Client: The target is a cyclic nucleotide-binding domain-containing protein from Helicobacter: MKRKALSLIGVFAHLSEKSIESLEAISKLHYLKRNGVLHYEGERIEHACFLARGKVELYKMNKNDNEMFLCYVDSESAGTRMINAFGAFVPYVAAANVRALESSEIVMLELTKLHQLVLSDIEISNALMSEFMDKLIVFKNFVNFKEMNDSTSRVAYFLL

The starting minibinder has 64 residues: METKEEILDKREELRKEFKKNRKLTLDELAGYYKRVQSLLIQLIEAIEEEGDEETKAAAIIIFS

Computed backbone of the complex, before any changes:
């Protein structure tokens, strides 16, 4: 159920019982069948999505109607199972389409409700911020490596 | 406008404070969360305005 789905998500794996109950209270389970779409590029997103079971792919469409594959989010492999890490902190416009490759179970946390928990539960706050900071470090390393071969940009400046 | 050195100093201070092995107050927690939100908005804007296609793709992959 919702408790079981939350326990499978690595970001939340070490939370106390009380903190898990708080997340459970604001969470909704969303089921996708194979080829079901979670959201399309361009949609405004105001919730955090975590993959509890299954597998999704992220892709974009080009002008010629060709799909441009970006990555997978998989319940069995490495990664944090976050489908949109930005959605844990701010509303954002989806930069990619997200489609299920098999039957999938998504935990959805509405941002306004999650924000209230983050401000009142240090364990939830630390879990999300620590995970985001780790992703930011990886992105910084990418930009630093790329900068060795490119001119300076505002992105590189911001991260340096 | 902040200088590069000032931005780097502020980011490192935030990382050190967040990784401290002590209990945070609710006020400190609220401050950290708002700083992350602010940095994220700026980062999203920078990627959208100045990122090439490789950088935009990397952001999608890494933050997913």
């Amino acid at each position: 159920m919702k408790r079981k789905a939350l326990s499978l998500i690595g970001v939340f794996a070490h939370l106390s019982e009380k903190s898990i109950e708080s997340l459970e209270a604001i969470s909704k389970l969303h089921y996708l069948k194979r080829n079901g779409v979670l959201h399309y590029e361009g949609e405004r997103i105001e919730h955090a999505c975590f993959l509890a079971r299954g597998k999704v792919e992220l892709y974009k469409m080009n002008k010629n109607d060709n799909e441009m594959f970006l990555c997978y989010v998989d319940s069995e492999s490495a990664g944090t199972r976050m489908i949109n890490a930005f959605g844990a902190f701010v509303p954002y416009v989806a930069a990619a389409n997200v489609r299920a490759l098999e039957s999938s179970e998504i935990v959805m946390l509405e941002l306004t409700k999650l924000h209230q928990l983050v401000l009142s539960d240090i364990e939830i706050s630390n879990a999300l911020m620590s995970e985001f900071m780790d992703k930011l470090i990886v992105f910084k390393n990418f930009v630093n490596f790329k900068e060795m071969n490119d001119s300076t940009s505002r992105v590189a400046y911001f991260l340096l | 406008m902040e200088t590069k050195e000032e931005i780097l100093d502020k980011r490192e201070e935030l990382r050190k404070e967040f990784k401290k092995n002590r209990k945070l107050t609710l006020d400190e927690l609220a401050g950290y969360y708002k700083r992350v939100q602010s940095l994220l908005i700026q980062l999203i804007e920078a990627i959208e305005e100045e990122g090439d296609e490789e950088t935009k793709a990397a952001a999608i992959i890494i933050f997913s």

Where does it sit?

Consultant: Its three helices cover a largely hydrophobic target surface around F86, F89, M129, F132 and F139, bordered by charged residues such as K140 and K146. Every structure and outcome here is computed, with no experimental confirmation. Mutations are always in the binder, and the residues they touch belong to the target.

Client: I41 grazes V90. Say we engineer in I41T. Predicted gain, loss, or no real change in binding?

Consultant: No real change, so the starting design remains our baseline. Threonine also just brushes V90, suggesting this position contributes little.

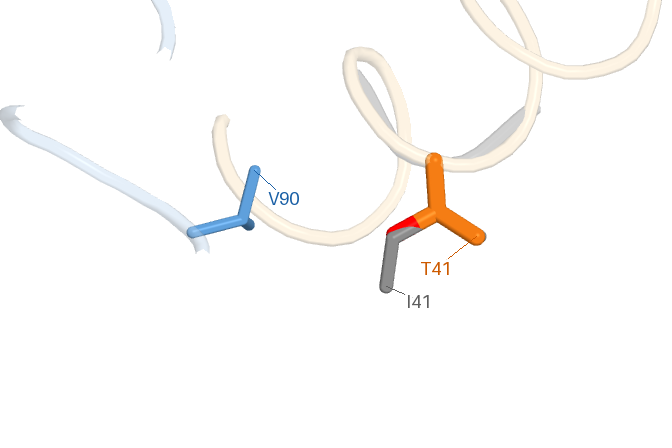
I41T beside target V90, with the old side chain gray, the new one orange and target residues blue. The close-ups each come from a single predicted structure, whose polar contacts are dashed; some don't hold up in repeat predictions, and the text doesn't count them.

Client: E2 has no steady contact, L43 touches F158 and L159, and F63 nestles among F86, F132, L136 and F139. Your verdict on E2K, L43E and F63I: tighter, looser, or the same?

Consultant: Far looser in the prediction, with no reliable pose. Charging a hydrophobic contact or removing the ring could explain it, but neither is isolated.

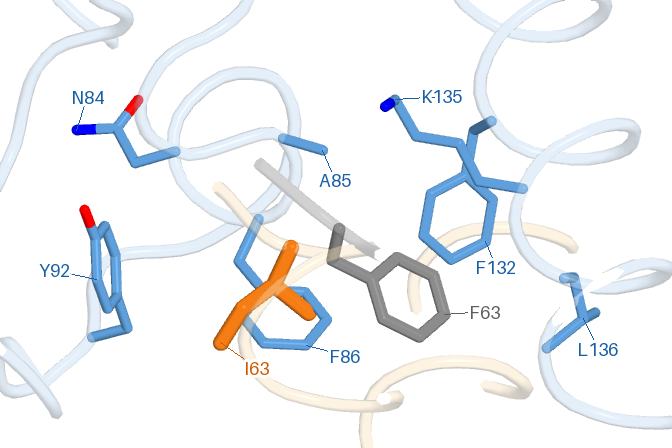
F63I laid onto the earlier pose, near target F86, F132 and L136.

Client: R11 hydrogen-bonds to the backbone of L159 and L160 and lies near K140. True or false: R11M changes predicted binding very little.

Consultant: False; it improves greatly, and this mutant becomes the baseline. M11 rests against F132 and L136, while binder K4 and E5 reach target V143. Methionine probably suits this hydrophobic patch and removes repulsion from K140.

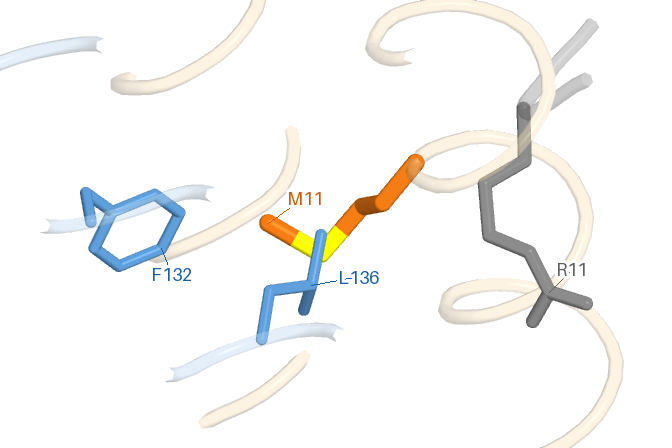
R11M near target F132 and L136, with the old binder laid onto the new pose.

Client: K19 now only skims D134. Which way does predicted affinity move with K19E?

Consultant: It stays about level, and the baseline stands. E19 puts a like charge near D134, apparently at a contact too peripheral to matter much.

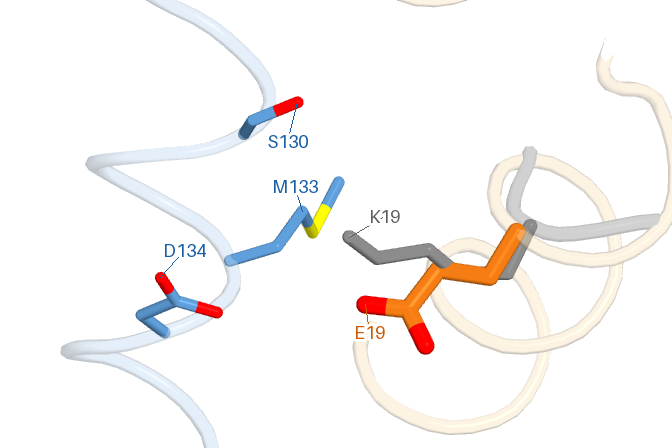
K19E near target S130, M133 and D134.

Client: F18 touches M129; L40 touches F86, V90 and F132; I60 touches L70, A95 and A96. Is complex formation favoured or disfavoured by F18I, L40I and I60Y?

Consultant: Strongly disfavoured, as modelled. I18 hardly reaches M129, I40 retains aromatic neighbours, and Y60 trades L70 for L58 and N84. Binder S64 loses its hydrogen bond to target I83. Tyrosine may displace the binder's tail, though any of the three could contribute.

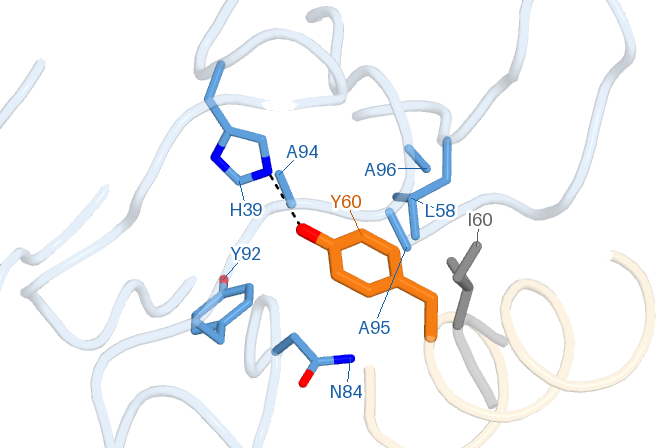
I60Y near target L58, N84, A95 and A96.

Client: Say we combine F18I and L40I with F63Y, in the pocket lined by target F86, F132 and F139. Gain, loss, or no real change?

Consultant: A predicted loss, though a smaller one. Y63 stays in the pocket and hydrogen-bonds to the backbone of F132 and L136. Burying a hydroxyl may cost more than those bonds repay, or the two shared mutations may be responsible.

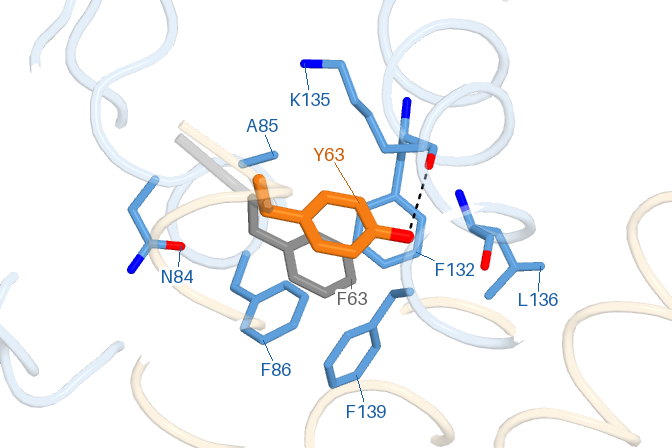
F63Y among target F86, F132, L136 and F139.

Client: L26 touches S120, D121 and I122, Y32 grazes M129, and T55 meets F139. Tighter, looser, or the same with L26I, Y32L and T55I?

Consultant: Tighter by prediction, so all three join the baseline. I26 exchanges D121 for L119, L32 still grazes M129, and I55 spans F139, F142 and K146. Broader hydrophobic packing plausibly helps, but no single mutation can take the credit.

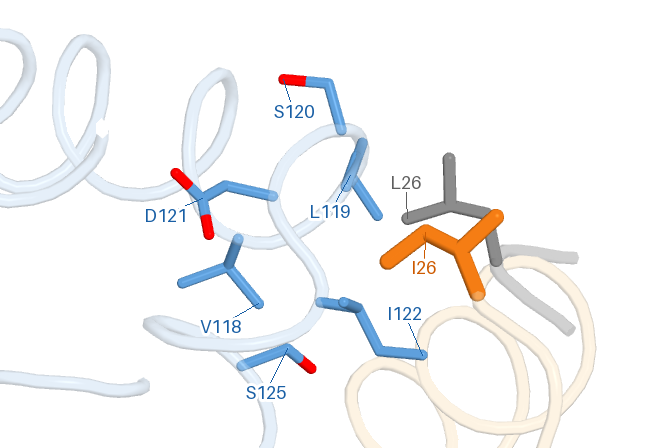
L26I near target L119, S120, D121 and I122.

Client: Take that I55, against F139, F142 and K146. True or false: I55W changes predicted binding very little.

Consultant: False; it deteriorates sharply. Tryptophan keeps F142 and K146 but leaves F139 for V143. It is probably too bulky for the space that threonine and isoleucine both fit.

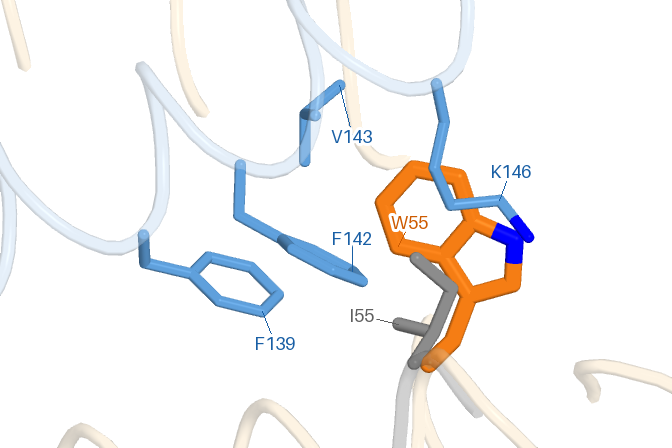
I55W near target F139, F142, V143 and K146.

Client: A58 touches F142, A59 touches F139, and I62 lies against K135, V138 and F139. Where does expected affinity go with A58E, A59S and I62L?

Consultant: Steeply downward. E58 adds F139 and S59 adds F86, but L62 stops packing against K135, and binder S64 loses its bond to target I83. A polar serine among aromatics, or leucine's different branching, may unsettle the tail.

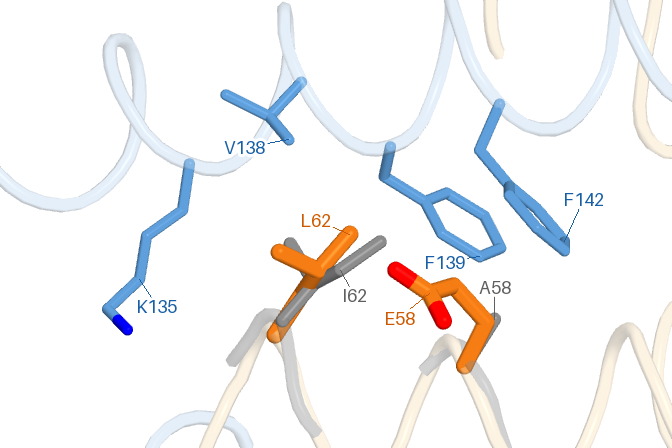
I62L and A58E near target K135, V138, F139 and F142.

Client: L24 brushes I122, I60 sits on L70, A95 and A96, and F63 fills its aromatic pocket. Do L24V, I60F and F63N favour or disfavour the complex?

Consultant: They are predicted to disfavour it strongly. V24 still brushes I122, F60 keeps only A95, and N63 abandons the pocket, its backbone bonding to Y92. Losing the ring's packing is a likely cause, though not an isolated one.

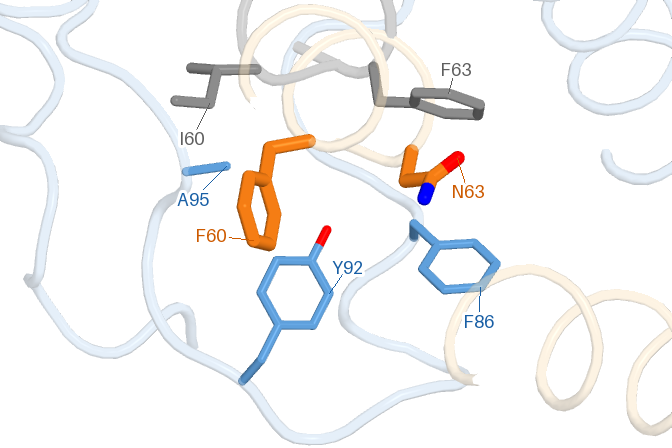
F63N and I60F near target F86, Y92 and A95, with the old binder laid onto the new pose.

Client: E12 leans on K140. Say we introduce E12D. Gain, loss, or no real change in computed binding?

Consultant: No real change, so E12 stays. Aspartate forms a salt bridge with K140, but such pairs often gain little when water competes for the charges.

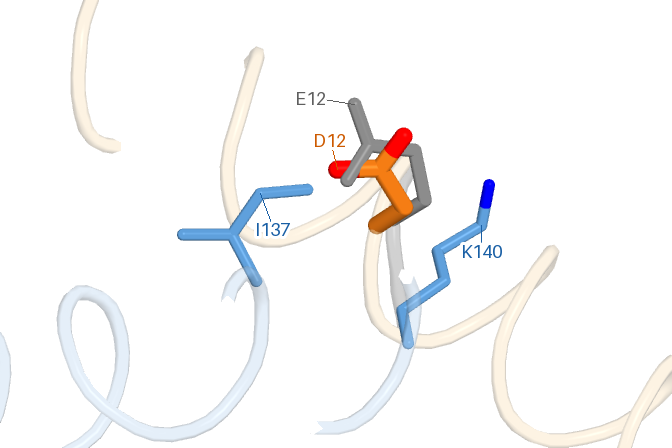
E12D near target I137 and K140.

Client: Q37 touches F89 and V90 and hydrogen-bonds to the F89 backbone. Your verdict on Q37S?

Consultant: About the same predicted binding. Serine loses the packing but keeps the hydrogen bond, suggesting glutamine's extra length is dispensable.

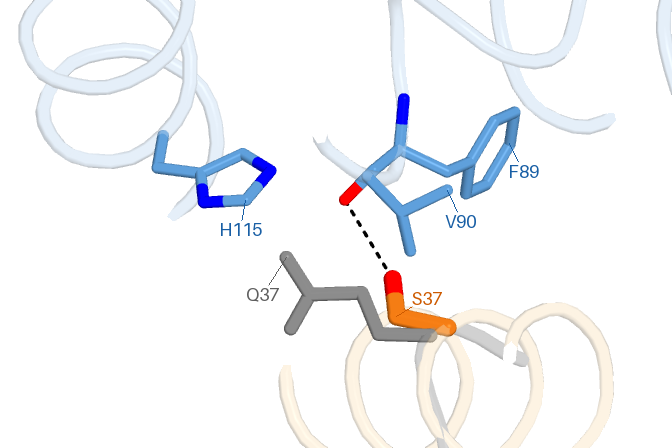
Q37S near target F89, V90 and H115.

Client: M11 contacts F132 and L136, E12 contacts K140, and F18 contacts M129 and S130. True or false: M11D, E12M and F18S together change little.

Consultant: False; modelled binding deteriorates greatly. None of the new residues holds a steady contact, and binder K4 and E5 lose target V143. The first helix probably needs its hydrophobic face to stay seated.

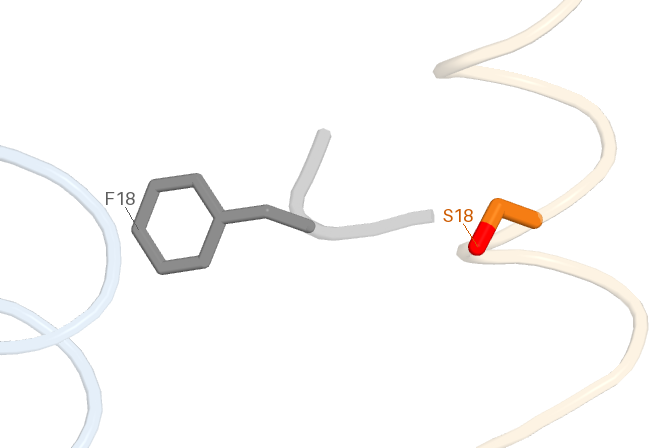
F18S, with the old binder laid onto the new pose.

Client: L8 lies against F139, K140 and V143, with E12 on K140 and F18 on M129 and S130. Which way does predicted affinity move with L8K, E12N and F18E?

Consultant: Far downward. K8 keeps V143 and forms a salt bridge with E147, N12 scarcely reaches K140, and E18 shifts to M133. The new charge pair apparently cannot replace the lost hydrophobic packing.

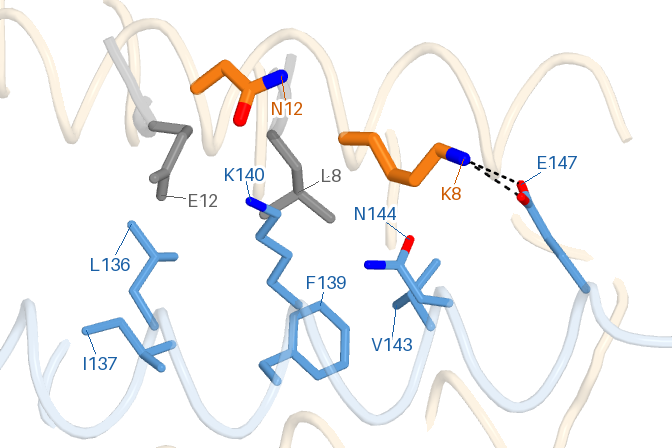
L8K and E12N near target F139, K140, V143 and E147.

Client: A58 touches F142. Is complex formation favoured or disfavoured by A58E alone?

Consultant: Neither, in the prediction. Glutamate still rests on F142. The earlier loss with A58E, A59S and I62L therefore points to the other two mutations, or to the combination.

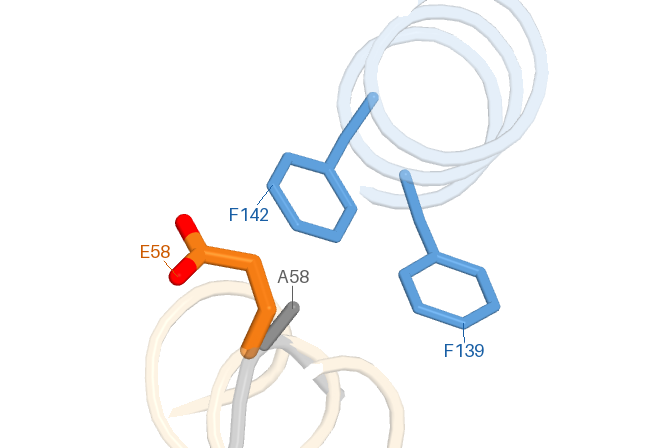
A58E near target F139 and F142.

Client: V36 sits against F89, M129 and F132. Say we build V36L. Gain, loss, or no real change?

Consultant: No real change is predicted. Leucine adds M133, while binder L40 loses target F89, so the packing may simply be redistributed.

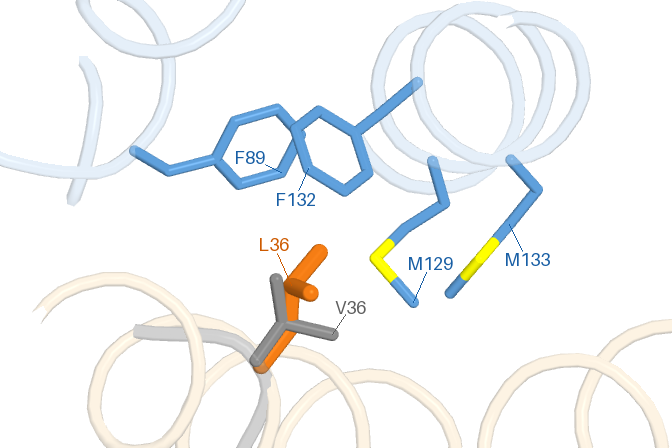
V36L among target F89, M129, F132 and M133.

Client: I62 contacts K135, V138 and F139, and its backbone bonds to K135. Tighter, looser, or the same with I62V?

Consultant: The same, as computed, so I62 stays. Valine preserves all those contacts, perhaps because it branches next to the backbone like isoleucine and unlike leucine.

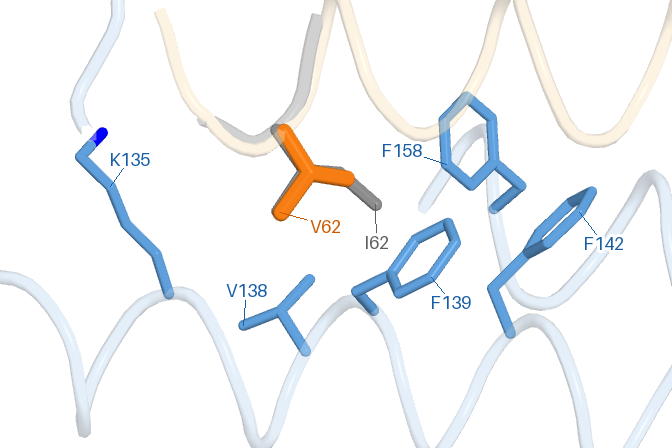
I62V near target K135, V138 and F139.

Client: S64 hydrogen-bonds to the I83 backbone, and its own backbone bonds to K135. True or false: S64Y changes predicted binding very little.

Consultant: False; it deteriorates. Tyrosine lies against L58, I83 and N84 but loses both hydrogen bonds, which probably pin the tail in place.

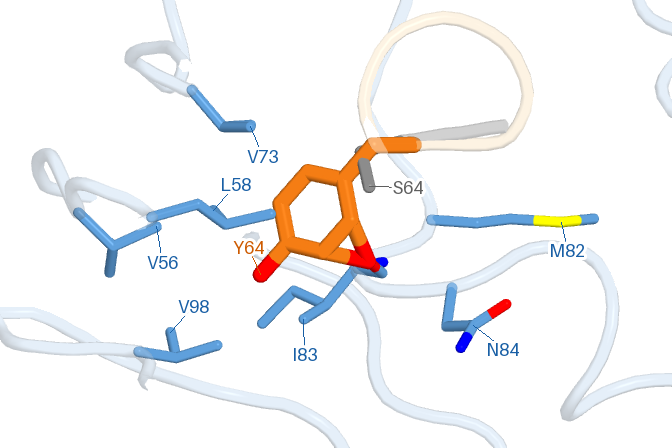
S64Y near target L58, I83 and N84.

Client: Which design comes out best overall?

Consultant: The baseline carrying R11M, L26I, Y32L and T55I. Its interface is modelled with confidence, and it is predicted to bind far better than the start: METKEEILDKMEELRKEFKKNRKLTIDELAGLYKRVQSLLIQLIEAIEEEGDEEIKAAAIIIFS

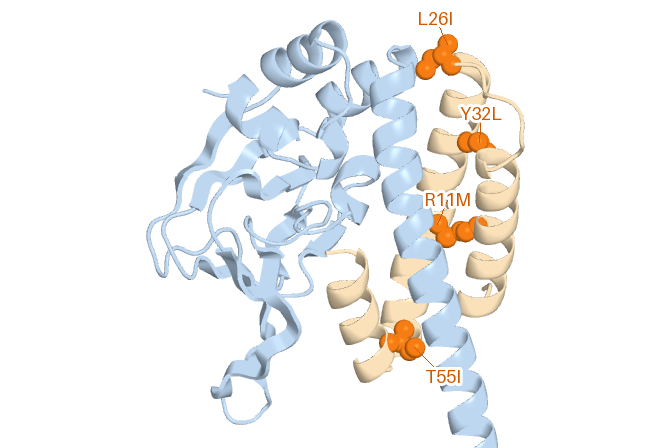
The final complex, with the target pale blue, the binder pale orange and side chains that differ from the start as orange spheres.

Client: What does this target want from a binder?

Consultant: The predictions favour hydrophobic side chains sized to fit. Methionine at binder position 11, against target F132 and L136, is the clearest case, flanked by binder L8 and F18. In the middle helix, Y33, V36 and L40 cover the patch around target F89. Toward the tail, they favour isoleucine at 55 and 60, isoleucine or valine at 62, phenylalanine at 63 and a small hydrogen-bonding serine at 64, although several of these preferences rest on combined mutations.

They disfavour tryptophan at 55, tyrosine at 64, and mutants that replace F63 or put polar residues on the first helix's hydrophobic face. Binder positions 12, 19, 37, 41 and 58 tolerate the single mutations discussed, and adjusting charge pairs at the rim brings little predicted benefit.